Side-chain swaps in a minibinder against a Sphingomonadales outer membrane protein

The target is an outer membrane protein from Sphingomonadales.

Target sequence: MKKALVASLVAMTVATPALAADFTGFRVAGTVGLADENFLGDDAFTYGVNVGYDRAYGNLIAGVTAEFQESGETGYGRDLSVAARLGTKVTDTAMVYGLVGYTNQGTEGYAGKLDGVRLGLGAEVAFNEQLFANVEYRYSNYERGAELHQTLVGLGVRF

Starting binder sequence: SPILNAKNTAEELFDGIIESLYELADETPSKKSRRFNERLAEAVAKAKDLVMGVFDGMLEAEAAQ

All structures here are computed, and every effect on binding is judged from those models rather than measured.

The first design carries I3Y, in the binder's first helix, where isoleucine rests on the target's F159. The swap is predicted to weaken binding. Tyrosine still meets F159, and binder F55 gains a contact with target V157, so lost contacts are not the explanation. A larger ring with a polar hydroxyl may suit this nonpolar spot less well.

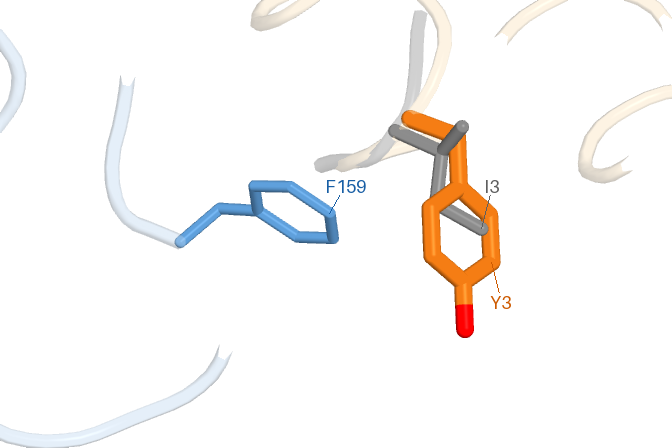
I3Y beside target F159, with the old side chain gray, the new one orange and target residues blue. Only one of the repeated predictions is pictured each time, with dashes for its possible hydrogen bonds; the discussion ignores those that don't recur across predictions.

V51P replaces a valine of the binder's second helix that lies against target V49. Predicted affinity falls sharply, and the model finds no reliable way to dock the binder. Proline cannot donate a backbone hydrogen bond, so it probably distorts the helix that supplies most of the interface.

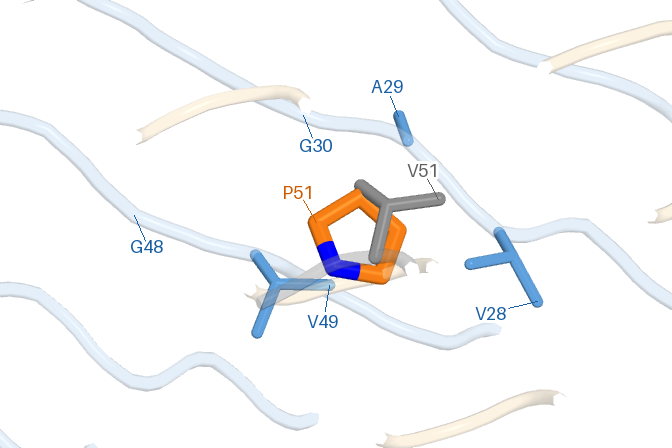
V51P laid onto the earlier pose, near target V28, G30 and V49.

F36A/A47M alters two sites on the second helix, where F36 touches target F45 and A47 sits over target G30. The pair is strongly disfavored by the calculation. A36 loses its hold on the target, and although M47 reaches G30 and T31, binder F14 parts from G30 and binder V44 from target V32. Glycine permits a close approach that methionine may obstruct, but the lost ring could matter too.

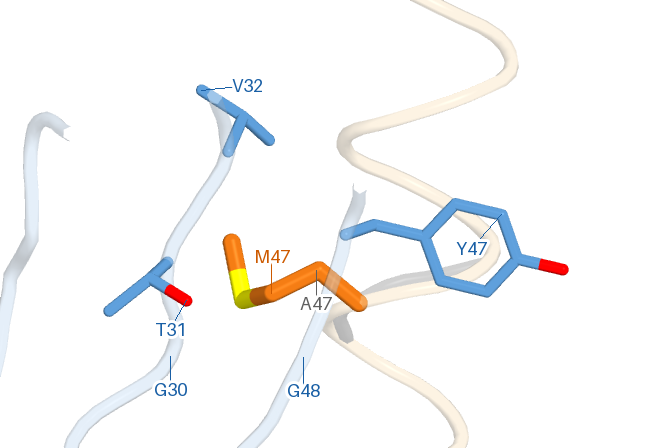
A47M near target G30, T31 and V32, with the old binder laid onto the new pose.

In F14L/K46L, the outgoing phenylalanine touches target G30 and L155, and the lysine lies along target Y47. This design is predicted to destabilize the complex severely. No dependable binding arrangement emerges, so there are no new contacts to interpret, and neither swap can be singled out.

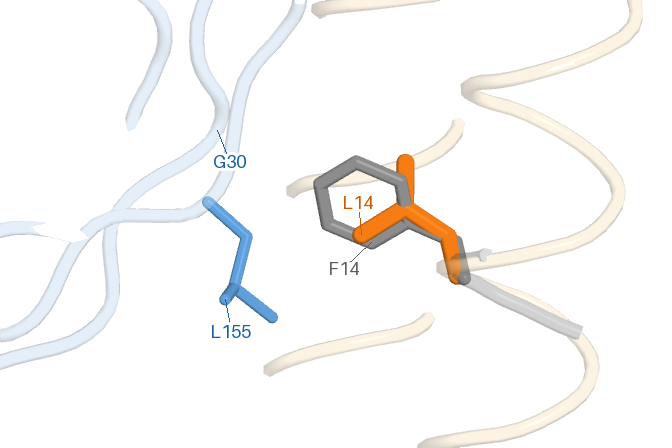
F14L laid onto the earlier pose, beside target G30 and L155.

F55M removes a second-helix ring that rests against target V28 and F159. Predicted affinity falls. Methionine gives up both partners and touches target V157 instead, which suggests that a broad, rigid ring covers this patch better than a flexible chain.

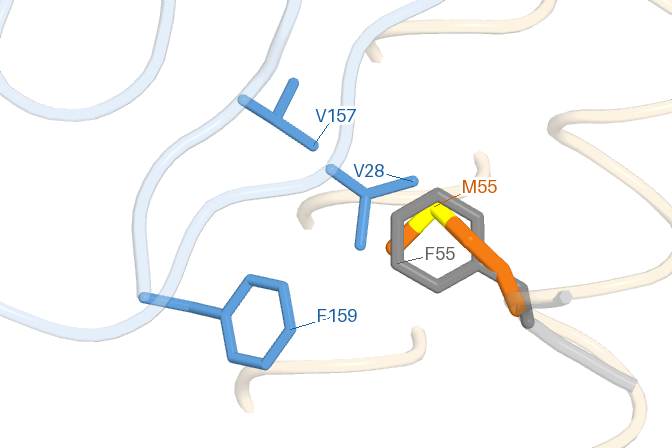
F55M among target V28, V157 and F159.

V44M/M58V exchanges the residue types at two second-helix sites, V44 against target V32 and M58 against target V28 and F159. The result is predicted to be neutral. M44 keeps V32 and extends to target L155, while V58 makes no lasting contact and binder A6 loses target V157. Gains and losses may cancel, and the running best remains the starting design.

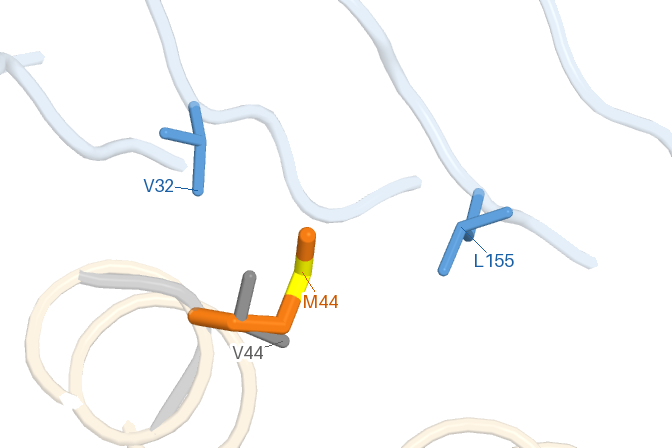
V44M near target V32 and L155, with the old binder laid onto the new pose.

F36L/A43I changes two binder residues that both lean on target F45. Predicted affinity hardly moves. L36 only grazes F45, whereas I43 spans target V32, F45 and Y47. Meanwhile binder V44 loses V32 and binder A47 loses target G30, so the added bulk may simply shift the packing around. The pair is not kept.

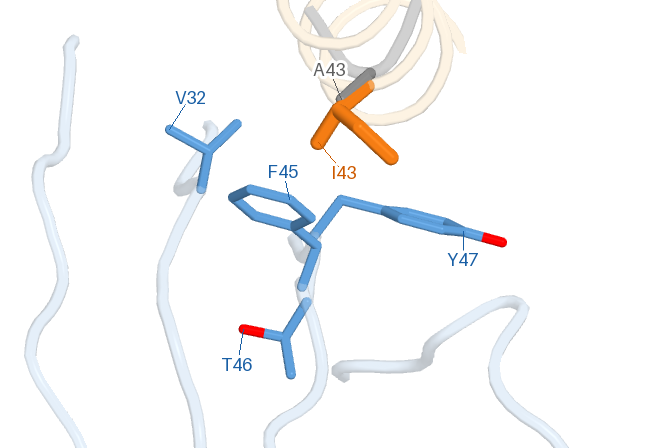
A43I near target V32, F45 and Y47, with the old binder laid onto the new pose.

K46M replaces the binder lysine alongside target Y47. The calculation has no clear preference, and lysine stays. Methionine makes the same contact, which suggests that the tyrosine ring uses the long hydrocarbon stem and has little need of the charge.

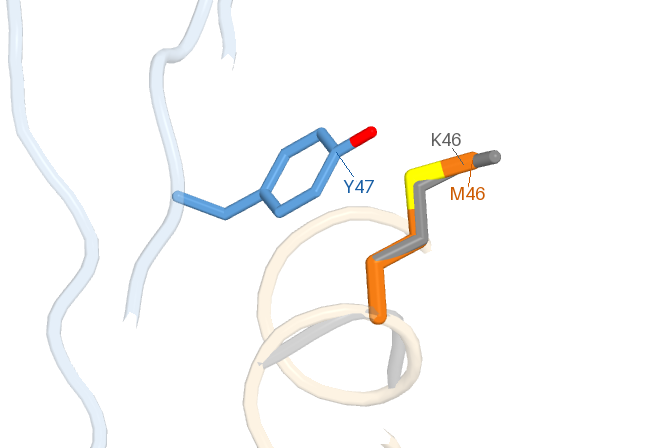
K46M beside target Y47.

V54I adds one carbon to a second-helix residue seated on target V28 and V49. It is predicted to be deleterious. Isoleucine has the same partners, so the contacts give no clear reason, though valine may already fill the available room.

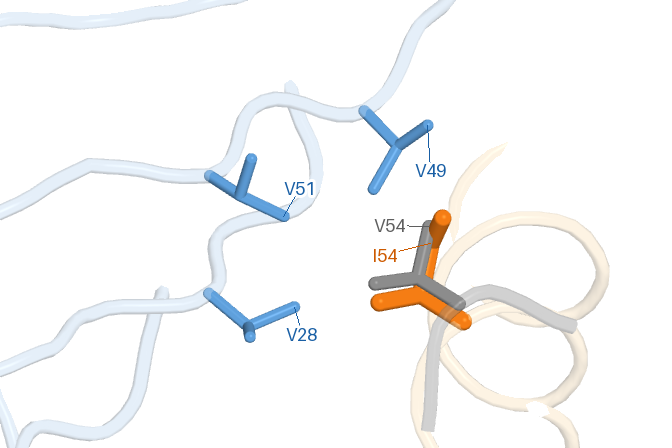
V54I near target V28, V49 and V51.

N37I concerns a second-helix asparagine with no consistent contact with the target. The swap is predicted to strengthen binding, and this design becomes the running best. Isoleucine makes no regular contact either, so any effect is presumably indirect. It is more comfortable in a helix than asparagine and may steady the stretch holding binder F36 and L40 against target F45.

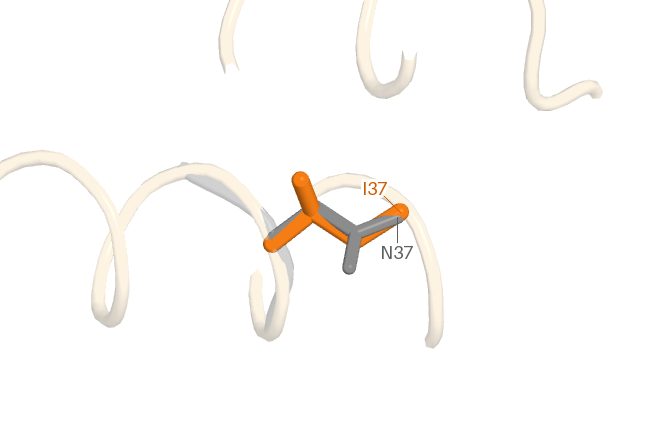
N37I, with the old binder laid onto the new pose and no target residue near enough to draw.

On that background, F55Y/G57N changes the binder ring on target V28 and F159, along with a glycine that does not engage the target. The design is disfavored by the calculation. Y55 keeps both partners and N57 finds none. Binder L13 gains target L131, but binder R39 loses target D43 and binder A47 loses target G30. The added hydroxyl may be unwelcome on a nonpolar patch, although its effect cannot be separated from that of N57.

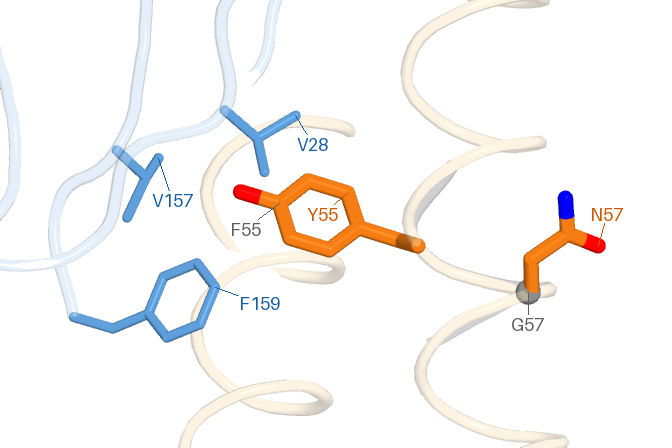
F55Y/G57N near target V28, V157 and F159, with the old binder laid onto the new pose.

T9I replaces a first-helix threonine that touches target L131. It is predicted to be neutral and is not retained. Isoleucine meets the same leucine, and its greater hydrophobicity apparently adds little.

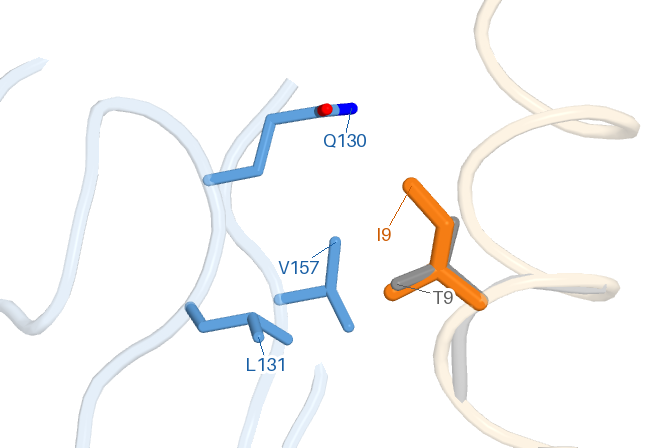
T9I near target Q130, L131 and V157, with the old binder laid onto the new pose.

F36L, now on its own, changes the binder ring that meets target F45. Predicted affinity is essentially unchanged, and phenylalanine stays. Leucine maintains the contact, so a sizeable nonpolar group seems sufficient here, aromatic or not.

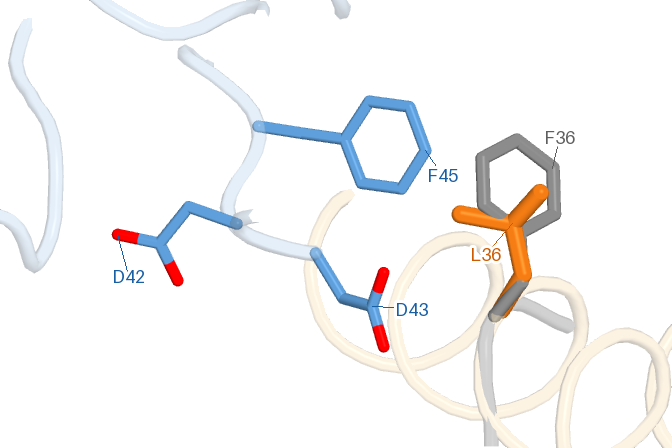
F36L near target D42, D43 and F45.

F14H/I17V alters the first helix, where in the running best F14 touches target G30 and I17 just brushes target L155. Predicted affinity rises, and both swaps join N37I in the new running best. H14 and V17 each settle against L155, while target V157 gains binder T9 and loses binder A6. Somewhat smaller side chains may let the helix seat itself better, but the benefit belongs to the pair.

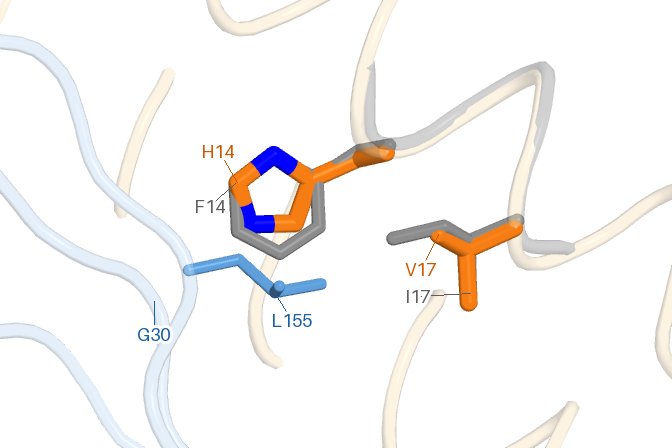
F14H/I17V near target G30 and L155, with the old binder laid onto the new pose.

E27N/L50F combines a swap at binder E27, which has no stable partner on the target, with one at binder L50, which nestles among target Y47, G48, V49 and F68. The combination is predicted to weaken binding. N27 stays clear of the target, and F50 keeps those partners and adds target E70. Binder A43 gains Y47, but the salt bridge from binder R39 to target D43 disappears. The larger ring may nudge the helix, though the charge removed at position 27 could also contribute.

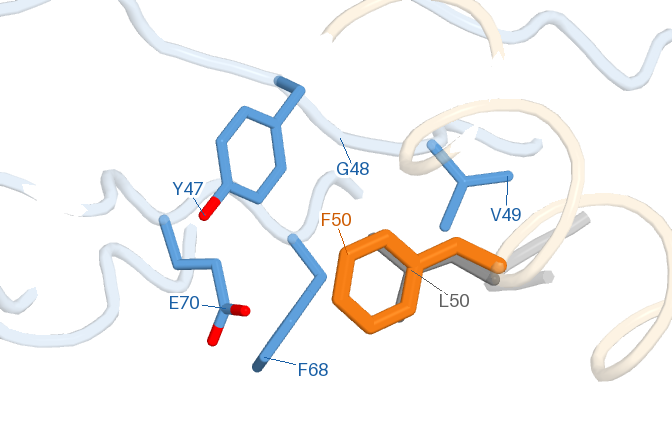
L50F among target Y47, G48, V49, F68 and E70.

T9I returns in the current running best, where the threonine touches both L131 and V157 of the target. Again the swap is predicted to be neutral, and threonine remains. Isoleucine holds V157 but lets go of L131, so here too extra hydrocarbon brings no wider packing.

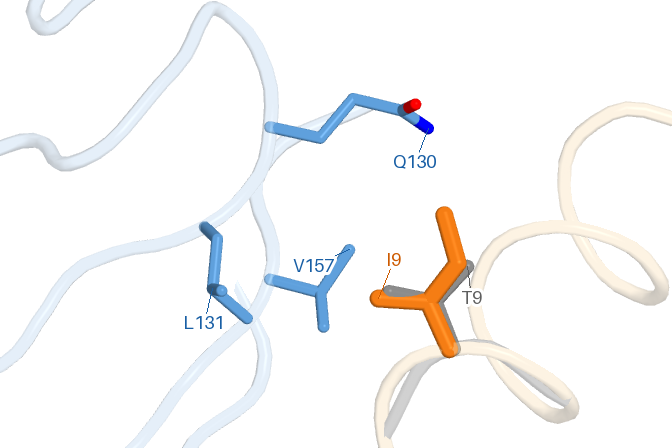
T9I in this background, near target Q130, L131 and V157, with the old binder laid onto the new pose.

L13A trims a first-helix leucine that rests on target L155. It is predicted to stabilize the complex and is carried forward. Despite its size, alanine touches both L155 and target L131. Binder T9 now packs against target Q130 and forms a hydrogen bond with it, while binder V17 leaves L155. Removing bulk probably lets this part of the helix lie closer to the target.

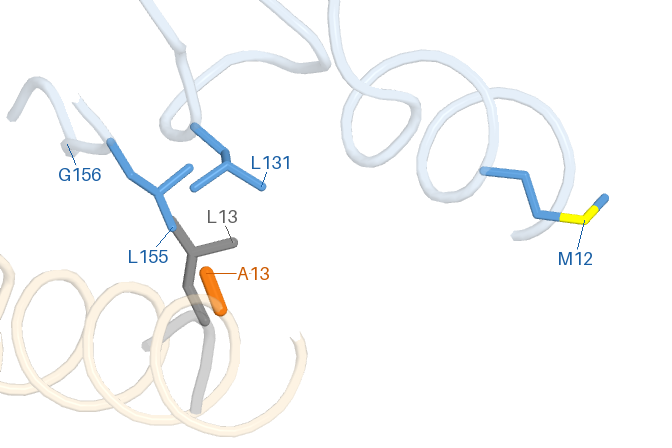
L13A near target M12, L131, L155 and G156.

The best design overall carries L13A/F14H/I17V/N37I. The calculation strongly favors it over the start and models its interface with confidence.

Final binder sequence: SPILNAKNTAEEAHDGVIESLYELADETPSKKSRRFIERLAEAVAKAKDLVMGVFDGMLEAEAAQ

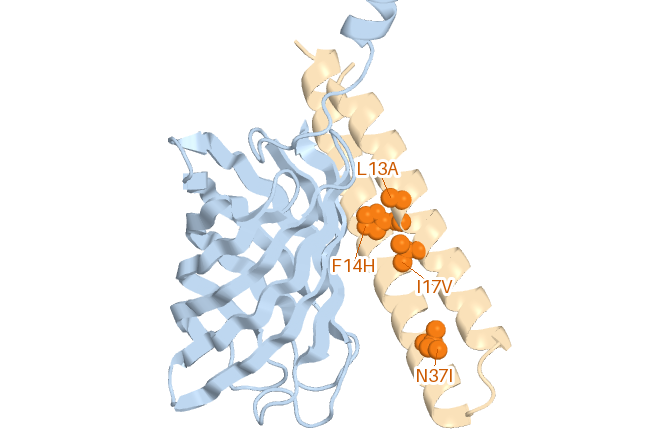
The final complex, with the target pale blue, the binder pale orange and side chains that differ from the start as orange spheres.

The predictions favor a binder that lays two helices closely across the target's largely nonpolar strands. The second helix carries most of the interface. Binder F36, R39, L40 and A43 gather around target F45, with leucine an acceptable substitute at 36. Binder V44 meets target V32, a small A47 covers target G30, and a long side chain at 46, lysine or methionine, lines target Y47. Binder L50, V51 and V54 cover the region around target V49, while F55 and M58 cover target V28 and F159. Valine is preferred to isoleucine at 54, and phenylalanine to methionine at 55.

On the first helix, the predictions favor modest side chains: I3 against target F159, A6 and A10 against target V157, and A13 against target L131 and L155. Binder H14, which arrives together with V17, also meets L155. Threonine at 9 offers a hydrogen bond to Q130 in a target loop. Away from the contact surface, isoleucine is favored over asparagine at binder position 37.

The calculations argue against proline at binder position 51 and tyrosine at 3. Methionine at 47, phenylalanine at 50, tyrosine at 55 and leucine at 14 or 46 deserve caution, though each appears only within a disfavored pair. On this target, a close fit appears to count for more than added hydrophobic bulk.